How does a small helical protein grip a surface where greasy side chains and exposed backbone lie among charged groups? Every polar group it covers gives up water, and every nonpolar group it offers has to fit. That is the problem at this site, a patch of helix, strand and loop on a HAD family hydrolase from an unclassified member of candidate division NC10.

The target sequence: MPDVVTQAARLWLFDIDGTLVAPSEDQLDAWVATFREVFGLELAPAAITAHLGQTFAEIVGAVIGAEGQPVPSPRIPEALAAYTRHVRKALAARPARLLPGARELLHFLRARGDVVGIVTGNFAGEGEPKLTGVGLRDLLDVVVYADLATHARDALLRRALAAARARGFRGDFADTVVVGDSVHDIRSARRTGALAIAVCTGLTPPDMLVAARPDHLVPDLPSLLVTLRKDGVRWVPSARPD

The starting minibinder, 67 residues long: MSKRQRKKKFKKDIKDLFDSLKELSYLMSQEKSLNGGSLSLSEVLFYGRVYLQIFKKIFEKIKEYFS

Folding the sequences together gives this model.
């Protein structure tokens, strides 16, 4: 019966930053500039990196709340506009870099009949230039960006599953794999029942990823690809309690 | 923070870090199983580095509590 477990088509949902695309000081600088411009806060990058991987509003709320400002902020639309200006300027000067193994992994998954997509806390104004600039856009069946109406990572995952089903995917979250570099990727995958794979190519220390209880932990995408090529691999979500 | 609150926080922080060691051991055991019962050198070094990070945090918490 080994073929039944490993033969089912799966939906693979990847984060962008720290997973497919290298993290950048320019992106952190854009965050620092946004908090300075909109909230009057001068922050060390570490105060921001702890919260990356959430939706835009969640990141802003966590950061300004830690600084004693009211949450939720009425200035989220202003903050988004400022962030978008800063990050697009940075991307124009220094384009995003594809992480090693990203393109090869997506090709492998598609070649075996899996559906491949993106779920990200990026808004389209940031994320689309990154995906196009690194040459991944033609490999993606589904792309879900955050927007101001949809803040929760779980809701973005549900939107991605619905979009995949509209294109003929017949599975559910038990047939879905989330690959990400942040605690929030892991936690949202676990809450929905998807399989959570943590990669260590982002800014989150690996021990923090372990504490979030992923189903698998790999150092990078090339290592994940090596594991995926092994016969008899069973990729099922953990039954462990949260 | 009171002495009682400091002790309670310390005990929780240490328990959480030991739970992370258990979780890391589980993750390593899964990878070993996928590899047919062994780990490559690069995998051993990867898990070793993560173990070291957790041990460093345990020592930091101990140092912090007793300082």
């Amino acid at each position: 019966m080994p073929d039944v477990v490993t033969q089912a088509a799966r939906l693979w949902l990847f984060d962008i930053d720290g997973t497919l695309v290298a993290p950048s000081e320019d992106q952190l600088d854009a965050w620092v500039a946004t908090f300075r411009e909109v909230f009057g806060l001068e922050l060390a990058p570490a105060a921001i990196t702890a919260h990356l991987g959430q939706t835009f509003a969640e990141i802003v709320g966590a950061v300004i709340g830690a600084e004693g400002q009211p949450v939720p902020s009425p200035r989220i639309p202003e903050a988004l506009a400022a962030y978008t200006r800063h990050v697009r300027k940075a991307l124009a000067a220094r384009p995003a870099r594809l992480l090693p193994g990203a393109r090869e992994l997506l090709h492998f998954l598609r070649a075996r009949g899996d559906v491949v997509g993106i779920v990200t806390g990026n808004f389209a104004g940031e994320g689309e230039p990154k995906l196009t600039g690194v040459g991944l856009r033609d490999l993606l069946d589904v792309v879900v960006y955050a927007d101001l109406a949809t803040h929760a990572r779980d809701a973005l995952l549900r939107r991605a599953l619905a979009a995949a089903r509209a294109r003929g995917f017949r599975g559910d979250f038990a047939d879905t794999v989330v690959v990400g570099d942040s605690v929030h990727d892991i936690r949202s995958a676990r809450r929905t029942g998807a399989l959570a794979i943590a990669v260590c190519t982002g800014l989150t220390p690996p021990d923090m990823l372990v504490a979030a209880r992923p189903d698998h932990l790999v150092p990078d995408l090339p290592s994940l690809l090596v594991t995926l090529r092994k016969d008899g691999v069973r990729w099922v979500p953990s039954a462990r309690p949260d | 923070m009171s002495k009682r609150q400091r002790k309670k926080k310390f005990k929780k922080d240490i328990k959480d870090l030991f739970d992370s060691l258990k979780e890391l051991s589980y993750l390593m055991s899964q990878e070993k199983s996928l590899n047919g019962g062994s780990l490559s050198l690069s995998e051993v070094l990867f898990y070793g580095r993560v173990y070291l990070q957790i041990f460093k945090k345990i020592f930091e918490k101990i140092k912090e509590y007793f300082s």

All structures and outcomes here are computed rather than measured, so real binding may differ. The binder meets the site with two helices. Each mutant is made from the best design so far, the current lead, and compared with it.

We begin on the binder's first helix, where E31 hydrogen-bonds to target T227. Does E to F at position 31 favour or disfavour binding?

Prediction: It favours binding in the model, and this mutant becomes the current lead. The ring lies against target V218, P219, S223 and T227, while binder N35 picks up a hydrogen bond to T227. A likely reason is that this partly nonpolar patch is a poor home for a carboxylate.

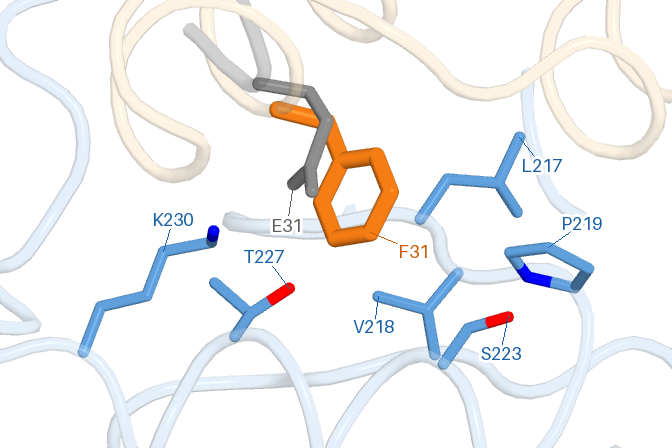
E to F at position 31, with the old side chain gray, the new one orange, and target residues including V218, P219 and T227 blue. In every panel, a dashed line is a polar contact in that particular model; the text goes by what most predictions agree on, which may be fewer bonds.

Binder F31 now spans target V218, P219, S223 and T227. Does F to L at position 31 compromise recognition?

Prediction: No, computed recognition is about the same, and F31 stays. Leucine reaches only target V218, while binder E43 gains a hydrogen bond to target S223 and binder Y47 settles against target L217. The ring's broad coverage appears dispensable.

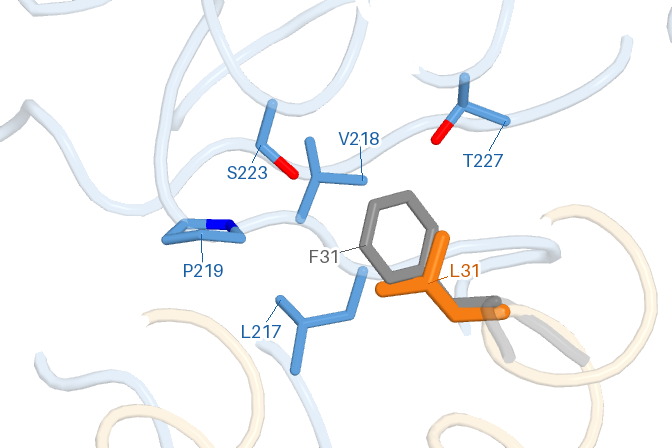
F to L at position 31, beside target V218, P219, S223 and T227.

Binder Y26 hydrogen-bonds to target S238 and leans on R240. Could you say whether Y to F at position 26 is a favourable change?

Prediction: Neutral for modelled binding, so Y26 is kept. Phenylalanine rests against both target residues without the hydrogen bond, suggesting that the hydroxyl adds little.

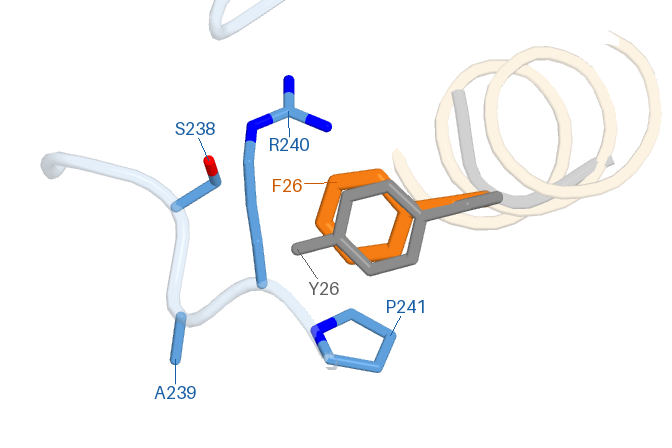
Y to F at position 26, near target S238 and R240.

On the second helix, binder L41 has no steady contact with the target. Would you expect L to K at position 41 to weaken binding?

Prediction: No, comparable binding is expected, and the current lead stands. Lysine finds no lasting partner either, which probably explains why its charge goes unnoticed.

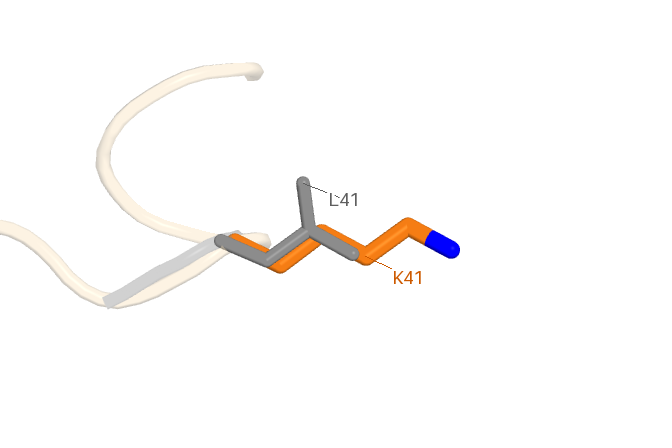
L to K at position 41, with no target residue close enough to draw.

Return to binder F31, lying over target V218, P219, S223 and T227. How should F to T at position 31 rank against the current lead?

Prediction: Level in computed binding, so F31 remains. Threonine only grazes target L217. Binder Q30 gains a hydrogen bond to target S238, while binder N35 and Q53 lose some packing. Since so small a residue suffices, the earlier gain plausibly comes from removing glutamate.

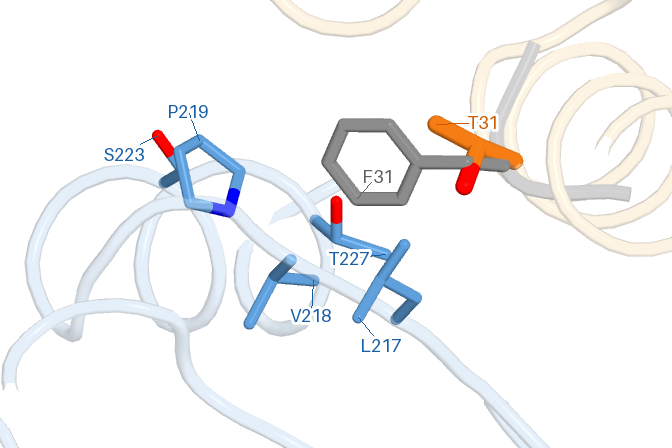
F to T at position 31, with target L217, V218 and T227.

Binder K57, on the second helix, lies against target D207 and forms a salt bridge with it. Does K to N at position 57 favour or disfavour binding?

Prediction: It is expected to do neither, and K57 is retained. Asparagine hydrogen-bonds to the same aspartate. Water screens surface charges, so a neutral donor may serve about as well as an ion pair.

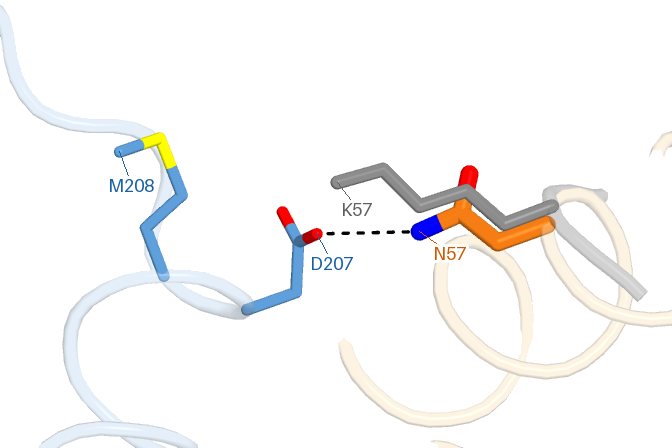
K to N at position 57, beside target D207 and M208.

Binder L27, on the first helix, nestles among target V210, P214, H216 and L217. Does L to F at position 27 compromise recognition?

Prediction: Yes, modelled recognition suffers, and we keep leucine. The ring touches the same target residues, but binder E23 loses its packing with target V210, as do binder F31 and N35 with target T227. The extra bulk seems to prop the helix away from the surface.

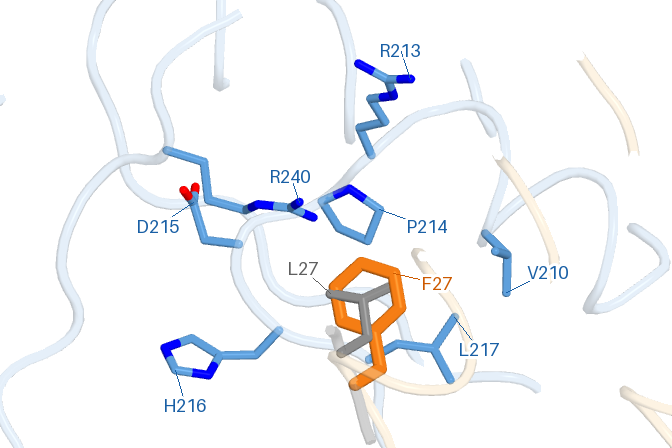
L to F at position 27, among target V210, P214, H216 and L217.

Binder E43, on the second helix, just brushes target P219 and S223. Is E to N at position 43 a favourable change?

Prediction: Neither favourable nor harmful to computed binding, and the edit is set aside. Asparagine makes the same glancing contacts, probably too slight for charge to matter.

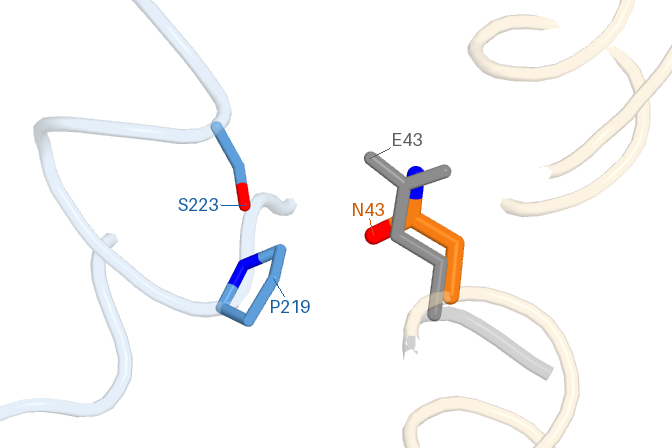
E to N at position 43, near target P219 and S223.

On the first helix, binder E23 touches target V210 and R213 and forms salt bridges with R213 and R240. Would you expect E to Y at position 23 to weaken binding?

Prediction: No, better binding is expected, and this mutant becomes the current lead. Tyrosine fits against target V210, R213, P214 and P241 and hydrogen-bonds to the P214 backbone. Binder Y26 also gains contact with target P241. Covering the prolines with an aromatic ring apparently outweighs the lost salt bridges.

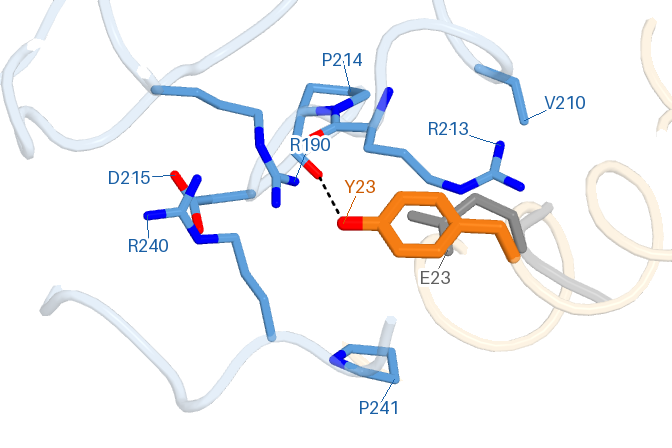
E to Y at position 23, among target V210, R213, P214, R240 and P241.

A turn earlier, binder D19 makes only marginal contact with target R213. Where does D to N at position 19 rank?

Prediction: Level with the current lead in modelled binding, so D19 stays. Asparagine also skims the arginine, and any attraction lost with the charge appears unimportant.

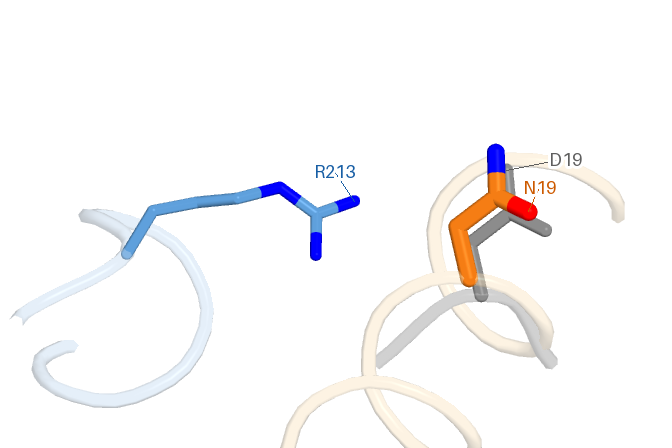
D to N at position 19, beside target R213.

Next door, binder S20 scarcely reaches target V210, A211 and R213. Does S to N at position 20 favour or disfavour binding?

Prediction: It favours computed binding, and N20 joins Y23 and F31 in the current lead. Asparagine rests on target A211 and hydrogen-bonds to R213, while binder V50 gains contact with target D207. The longer side chain probably closes a gap that serine leaves open.

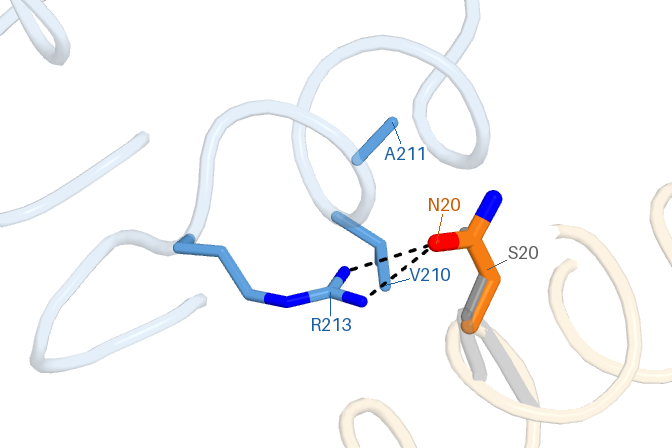
S to N at position 20, with target V210, A211 and R213.

Binder D19 still sits at the fringe of target R213. Does D to G at position 19 compromise recognition?

Prediction: No, predicted recognition is essentially unaffected, and D19 is kept. Glycine also makes only faint contact there, and binder L34 picks up target D231. This position seems to ask little of its side chain, although glycine generally makes helices less stable.

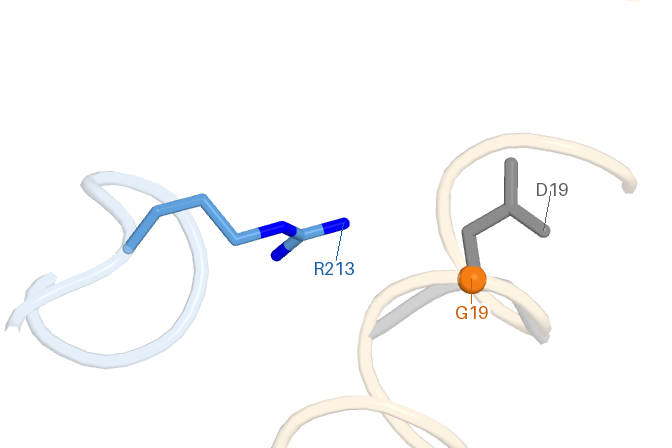
D to G at position 19, near target R213.

On the second helix, binder F46 sits against target C200, L217, V218 and P219. Would you call F to Y at position 46 a favourable change?

Prediction: No, it is unfavourable for modelled binding, and F46 remains. Tyrosine keeps target C200 and P219 but loses L217 and V218, though binder F31 gains contact with target P219 and S223. The hydroxyl is probably hard to accommodate in this nonpolar spot and shifts the ring.

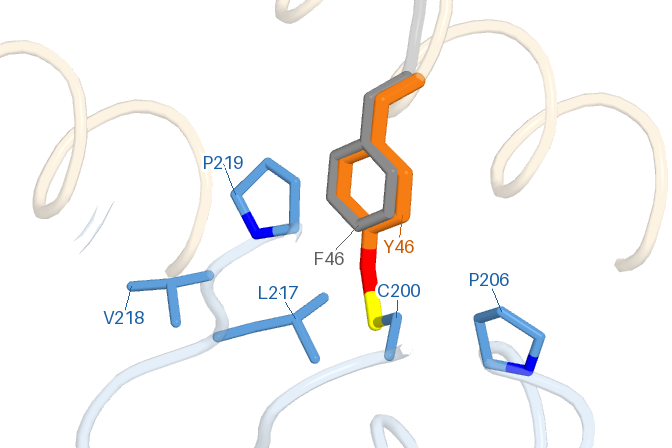
F to Y at position 46, among target C200, L217, V218 and P219.

Late in the first helix, binder L34 touches target T227 and W235. Would you anticipate weaker binding from L to I at position 34?

Prediction: No, similar binding is predicted, and L34 stays. Isoleucine holds on to target T227 and lets go of W235, so the tryptophan contact looks optional.

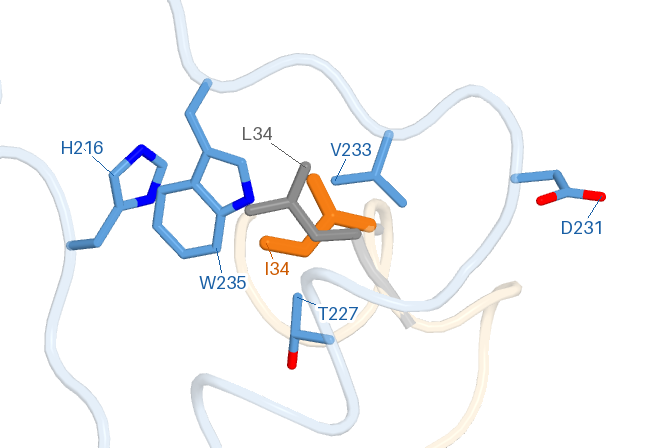
L to I at position 34, with target T227 and W235.

Binder Y23 now covers target V210, R213, P214 and P241 and hydrogen-bonds to the backbone of R213 and P214. How should Y to F at position 23 be ranked?

Prediction: Level with the current lead in computed binding, so tyrosine is retained. Phenylalanine keeps target R213, P214 and P241, without the V210 contact or the backbone bonds, and binder N35 loses its hydrogen bond to target T227. This points to the ring as the useful part of tyrosine.

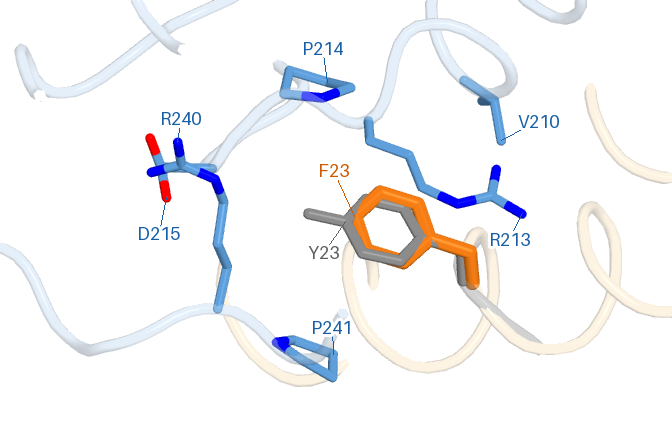
Y to F at position 23, beside target V210, R213, P214 and P241.

In the current lead, binder F31 rests only on target V218. Does F to M at position 31 favour or disfavour binding?

Prediction: Neither, in the model, and F31 stays. Methionine touches target T227 instead, with small contact shifts elsewhere. Leucine, threonine and methionine each match phenylalanine, consistent with a position that accepts varied uncharged side chains.

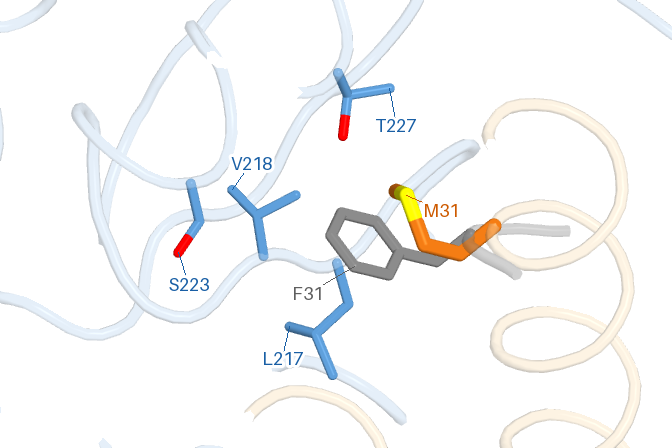
F to M at position 31, near target V218 and T227.

Binder Y26 now leans on target P241. Does Y to L at position 26 compromise recognition?

Prediction: No, modelled recognition holds steady, and the current lead is unchanged. Leucine lies against target A239 and R240, and binder Q30 also reaches that alanine. This target loop seems to offer alternative resting places of similar value.

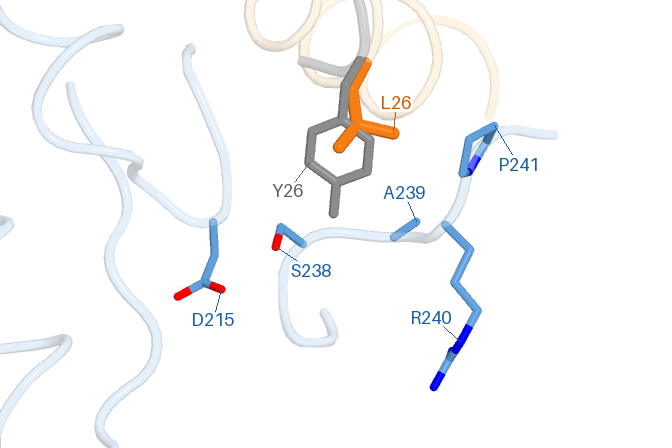
Y to L at position 26, with target A239, R240 and P241.

Binder V50, on the second helix, fits against target P206 and D207. Is V to Y at position 50 a favourable change?

Prediction: No, predicted binding is far worse, and valine stays. Tyrosine reaches target C200, P206, V210 and L217, but binder Q53 shifts to target P206, losing its packing and backbone hydrogen bond with D207. The ring probably wedges into a space too small for it, so touching more of the target need not mean fitting better.

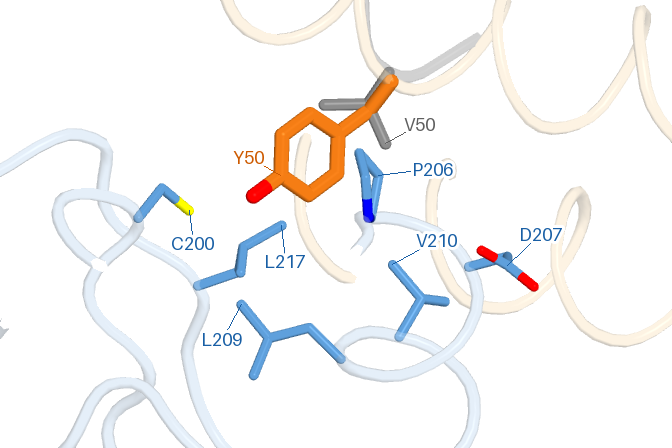
V to Y at position 50, among target C200, P206, D207, V210 and L217.

The best design overall carries E to F at position 31, E to Y at position 23 and S to N at position 20. It is predicted to bind far better than the start, and its interface is modelled with confidence.

Its sequence: MSKRQRKKKFKKDIKDLFDNLKYLSYLMSQFKSLNGGSLSLSEVLFYGRVYLQIFKKIFEKIKEYFS

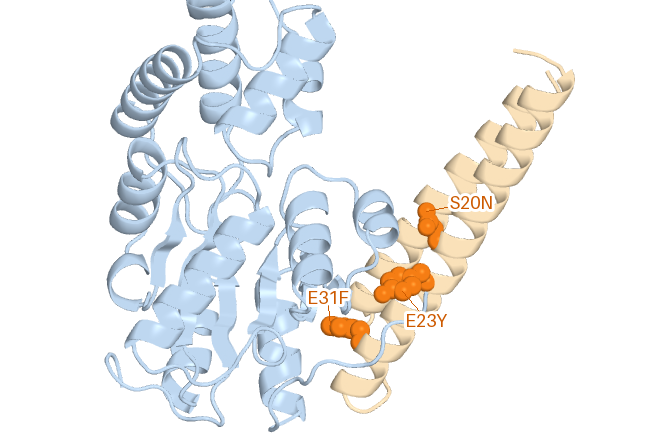
The final complex, with the target pale blue, the binder pale orange, and side chains that differ from the start as orange spheres.

So what does this target want from a binder? The predictions favour a closely fitted nonpolar core: binder L27 against target V210, P214, H216 and L217, binder F46 against target C200 and L217 to P219, and a compact binder V50 beside target P206. Around that core they favour an aromatic ring at binder position 23, asparagine at position 20 to reach target A211 and R213, and an uncharged residue at position 31.

Binder positions 19, 26, 34, 41, 43 and 57 tolerate the edits tried, even where a hydrogen bond or salt bridge is lost. The predictions argue against glutamate at positions 23 and 31, and against enlarging the core with phenylalanine at 27, tyrosine at 46 or, above all, tyrosine at 50.